# Side-chain edits in a minibinder against autophagy-related protein 101

The binder covers a surface of Cantharellales autophagy-related protein 101 built from helices, short strands and loops, where hydrophobic side chains lie beside arginines. All structures and binding outcomes here are computational estimates, and none has been measured.

Target sequence: MDLHTAHPIHVDVTIERSKTKEVLRALLHAILFHRLFGTIKPTTIEISEVTFPAVSDSDIERLVVQKVDTFFRALEDQPSGENGIKGGQLLVTFSERRPKKHWFTMGEEEVPWEEWVINASVHAPKHEHERRAIQSTLPGSLTRILRTILVRASSESGRQCVPPIVTAGVVSPFPLRITVVVGGVSVGGVD

Starting binder, 64 residues: MELYELARIAYVTKLLNLTPEELKEIGINLEEFKKDFKEALKELMEKEGITAEEAQEMYDESFN

Initially, the binder's first helix lies against target F33, H34, P42, P53, L146, L150 and S154, and binder E22 forms a salt bridge with target R147. Each trial edits the parent sequence, meaning the best binder so far, and is compared with it.

## Trial 1

The edits are M to W at position 1 and I to V at position 26. Binder M1 rests on target R159, and I26, in the second helix, on target L150 and V151. Given both edits, the binder is expected to bind worse, so the parent sequence stays. The variant has no reliable modelled placement, leaving it unclear whether the bulky tryptophan or the shorter valine is responsible.

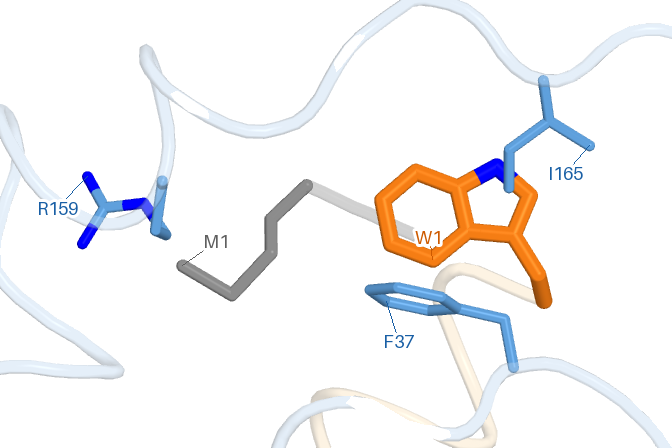
M to W at position 1, overlaid on the earlier pose near target F37, R159 and I165, with the old side chain gray, the new one orange and target residues blue. The close-ups each come from a single predicted structure, whose polar contacts are dashed; the text goes by what most predictions agree on, which may be fewer bonds.

## Trial 2

The first helix takes Y to Q at position 4 and T to I at position 13. Y4 only grazes target G38, as T13 does target L150. This variant is predicted to bind more strongly and becomes the parent sequence.

Q4 hydrogen-bonds to the backbone of target G38, while I13 still only grazes L150. Binder E5 gains a salt bridge with target R35, and Y11 loses its hydrogen bond to target T43. Glutamine's amide plausibly suits the loop backbone, but neither edit is tested alone.

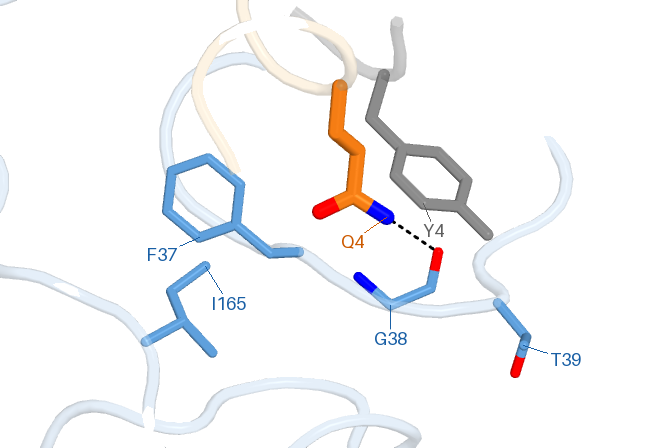
Y to Q at position 4, with target F37, G38, T39 and I165.

## Trial 3

The edit is F to L at position 33, in the binder's third helix, where the phenylalanine has no consistent target contact. It renders the binder more potent in the prediction and is carried forward. Leucine makes no consistent contact either, so the interface offers no explanation; altered packing within the binder is one possibility.

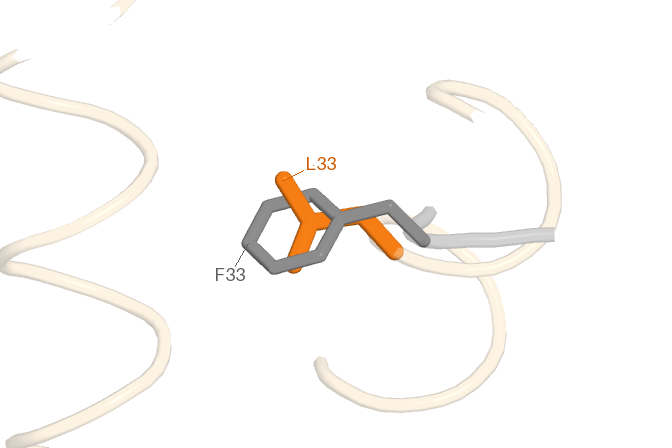
F to L at position 33, with no target residue near enough to draw.

## Trial 4

The edits are L to M at position 16 and I to L at position 26. Binder L16 lies against target L146, and I26 against target R147 and V151. These conservative substitutions are predicted to strengthen binding, and both are kept.

M16 touches target L146 and R147, while L26 retains the same partners. Binder L33 now meets target R159, and L18 leaves R147. Flexible methionine may fit well along the arginine's aliphatic stem, although the gain belongs to the pair.

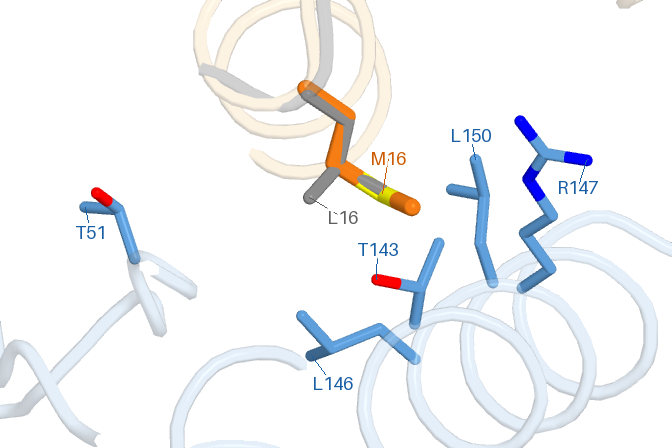
L to M at position 16, with target T51, T143, L146, R147 and L150.

## Trial 5

This trial combines Y to L at position 11 with L to N at position 33. Binder Y11 sits against target F33 and P42, and binder L33 against target R159. The change seems to hurt predicted binding severely and is dropped. No dependable pose emerges. Removing an aromatic ring from the interface or making a hydrophobic position polar could each be costly.

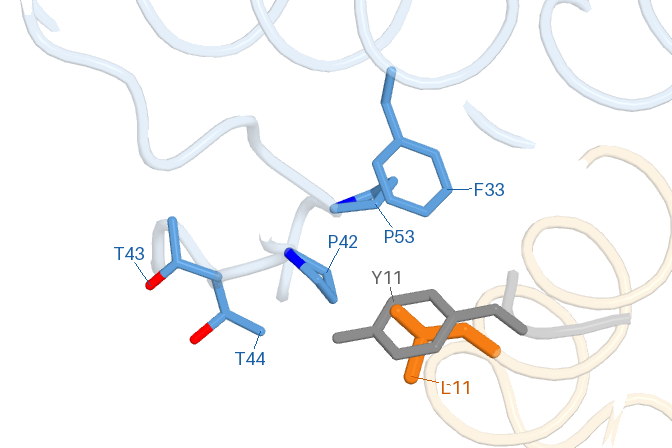
Y to L at position 11, with target F33, P42, T43, T44 and P53.

## Trial 6

The edits are E to D at position 5 and I to L at position 9. Binder E5 pairs with target R35 and touches R159, while I9 contacts target S154 and R159. In this mutant, predicted binding is greatly diminished, and the parent sequence stands.

D5 touches only target F37, and L9 only target S154. Aspartate's shorter reach and leucine's different branching may both loosen the fit, even though charge and hydrophobicity are conserved.

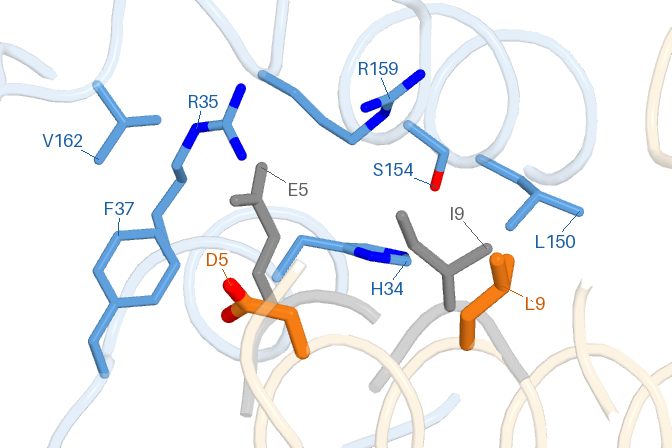
E to D at position 5 and I to L at position 9, with target H34, R35, F37, L150, S154, R159 and V162.

## Trial 7

The edits are L to A at position 44 and S to A at position 62, in the third and fourth helices. Neither residue consistently touches the target. With these edits, the binder is expected to bind about as well, and they are not retained. Both alanines also lack target contacts, which probably explains the tolerance, although binder L33 loses touch with target R159.

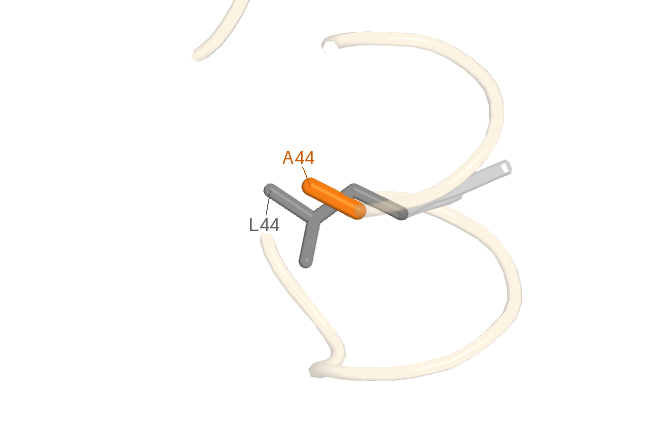
L to A at position 44, with no target residue within drawing range.

## Trial 8

The edit is N to G at position 17, in the loop after the first helix, where asparagine has no stable target contact. The variant is computed to bind more strongly and replaces the parent sequence. Glycine adds no contact. It accepts backbone angles that most residues disfavor, so it may ease the turn out of the helix.

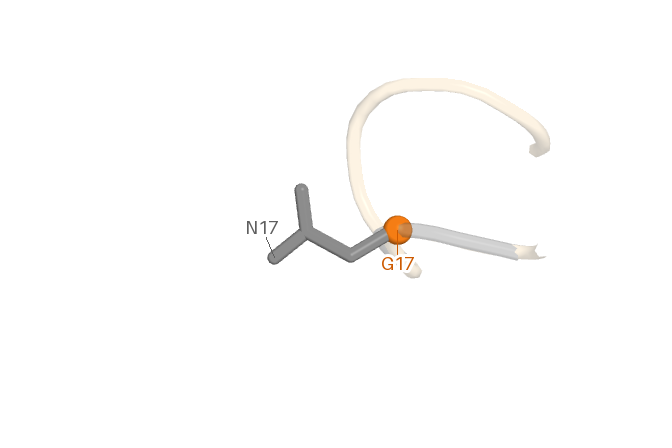
N to G at position 17, with no target residue close enough to show.

## Trial 9

The edits are L to Y at position 6 and M to S at position 16. Binder L6 leans on target R159, and M16 on target L146 and R147. Together the edits render the binder far less potent in the prediction and are discarded.

Y6 only brushes R159, S16 has no lasting contact, and binder E5 loses its salt bridge. Serine is presumably too small and polar to cover target L146, though the tyrosine may share the blame.

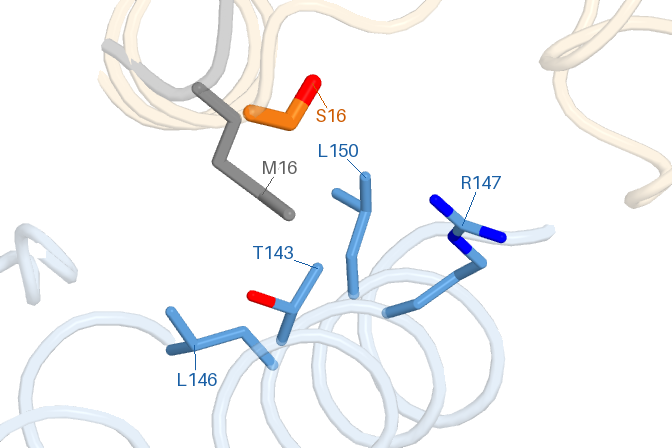
M to S at position 16, with target T143, L146, R147 and L150.

## Trial 10

The edit is E to V at position 5. Binder E5 forms a salt bridge with target R35 and contacts F37 and R159. This charge-removing substitution is predicted to leave binding about as it is, and the parent sequence keeps E5.

V5 nestles against target F37 and V162. The salt bridge therefore appears dispensable, perhaps because hydrophobic contact compensates.

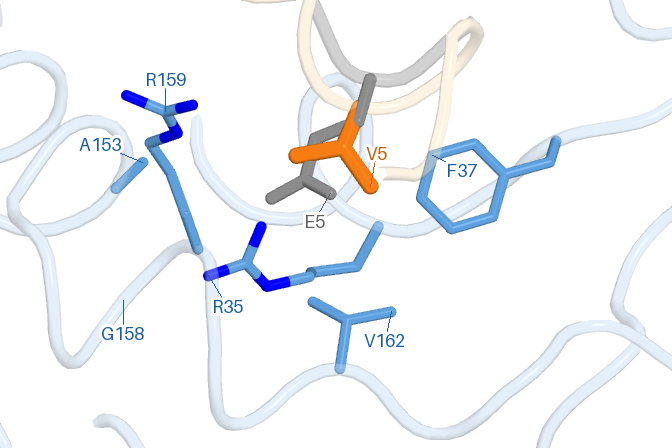
E to V at position 5, with target R35, F37, A153, G158, R159 and V162.

## Trial 11

The edits are E to D at position 5 and Y to F at position 11. Binder E5 engages target R35, F37 and R159, and Y11 lies on target F33 and P42. The change seems to hurt predicted binding and is not adopted.

F11 keeps both ring contacts, whereas D5 retains only target F37. Aspartate may offer neither glutamate's reach nor valine's hydrophobic surface, but the missing tyrosine hydroxyl could also matter.

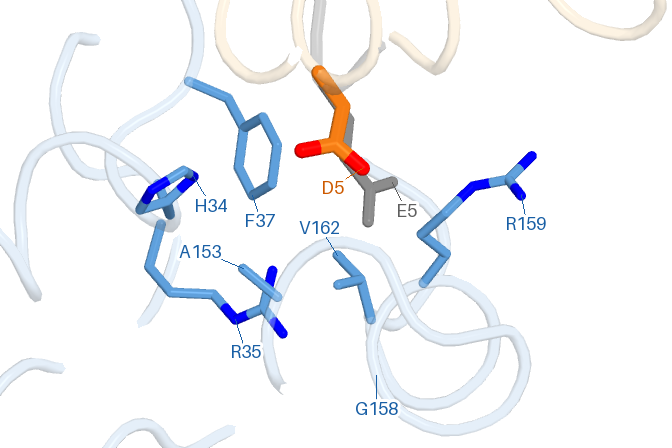
E to D at position 5, with target H34, R35, F37, A153, G158, R159 and V162.

## Trial 12

The edit is I to K at position 28, a binder loop residue resting on target L150 and V151. Computed binding of this mutant is diminished, so I28 stays.

K28 hydrogen-bonds to target S154, including its backbone, but gives up the hydrophobic contacts and brings positive charge near target R159. The new bonds apparently do not repay those costs.

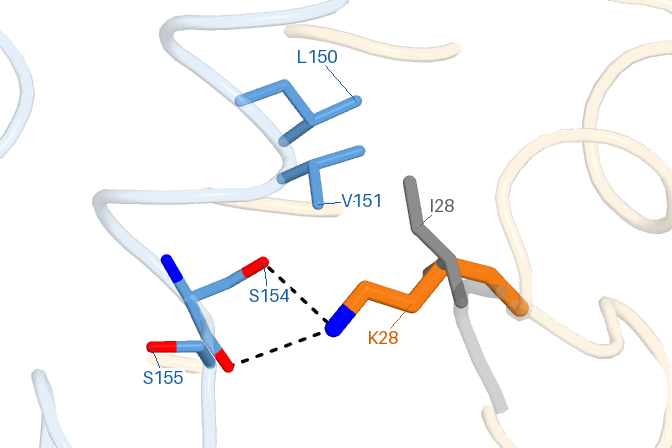
I to K at position 28, with target L150, V151, S154 and S155.

## Trial 13

The edit is I to K at position 9, where the isoleucine fits against target A153, S154 and R159. If the binder receives this edit, binding is expected to be much worse, and it is set aside.

K9 keeps only the S154 contact and places its charge near R159. Binder I13 and I28 also lose their hold on target L150 and V151, respectively. Repulsion and poorer shape fit probably combine to unsettle the neighboring interface.

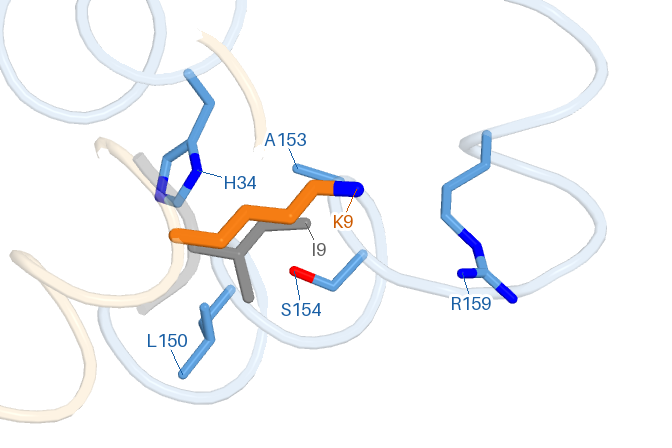
I to K at position 9, with target H34, L150, A153, S154 and R159.

## Trial 14

The edits are L to H at position 6 and I to L at position 9. Both original residues touch target R159, and I9 also meets A153 and S154. The variant is predicted to bind far less strongly, leaving the parent sequence in place.

H6 makes no regular contact, and L9 again keeps only target S154. The repeated pattern suggests that isoleucine's shape matters, although leucine is never tested alone here.

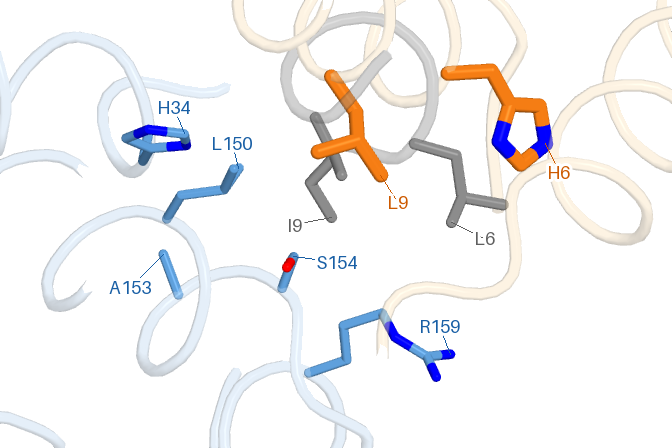
I to L at position 9 and L to H at position 6, with target H34, L150, A153, S154 and R159.

## Trial 15

The edits are M to I at position 1 and I to Y at position 13. Binder M1 contacts target I165, and I13 contacts target L150. The pair of edits is predicted to render the binder much less potent and is not kept.

I1 still reaches I165, but Y13 merely skims L150, and binder I9, L33 and D36 stop packing against target R159. The larger ring may disturb how the helices sit, though its effect is not isolated.

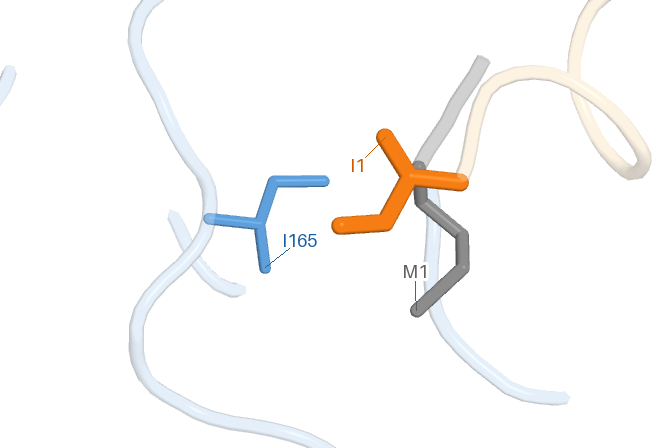
M to I at position 1, with target I165.

## The best design and what the target favors

The best design comes from trial 8 and carries Q4, I13, M16, G17, L26 and L33. Its modelled interface is confident, and it is predicted to bind far better than the starting binder.

Final sequence: MELQELARIAYVIKLMGLTPEELKELGINLEELKKDFKEALKELMEKEGITAEEAQEMYDESFN

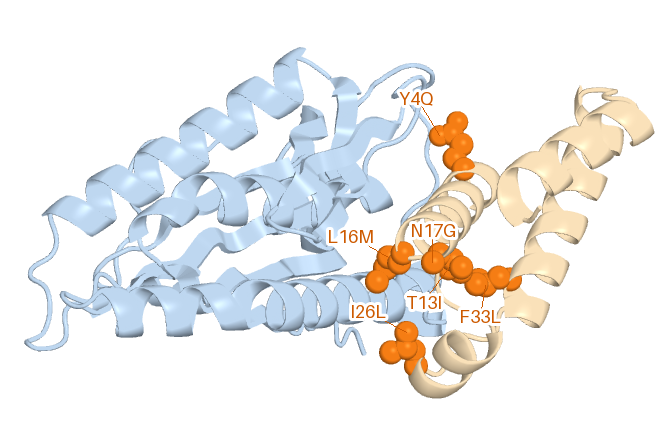
The final complex, with the target pale blue, the binder pale orange and side chains that differ from the start as orange spheres.

The predictions favor aliphatic side chains along the target helix spanning L146 to S154: isoleucine at binder positions 9, 13 and 28, methionine at 16 and leucine at 26. Binder Y11, V12 and L15 cover the adjoining patch around target F33, P42 and P53, while Q4 and R8 hydrogen-bond to target backbone. Binder L6 and L33 flank target R159, which pairs with binder E2 and D36, and binder E22 pairs with target R147. Position 5 accepts glutamate or valine, and glycine is favored at 17.

The predictions most clearly disfavor lysine at 9 or 28, which trades hydrophobic contact for positive charge near target R159. Paired edits also caution, less conclusively, against aspartate at 5, leucine at 9, aromatic rings at 6 or 13, serine at 16, and replacing Y11.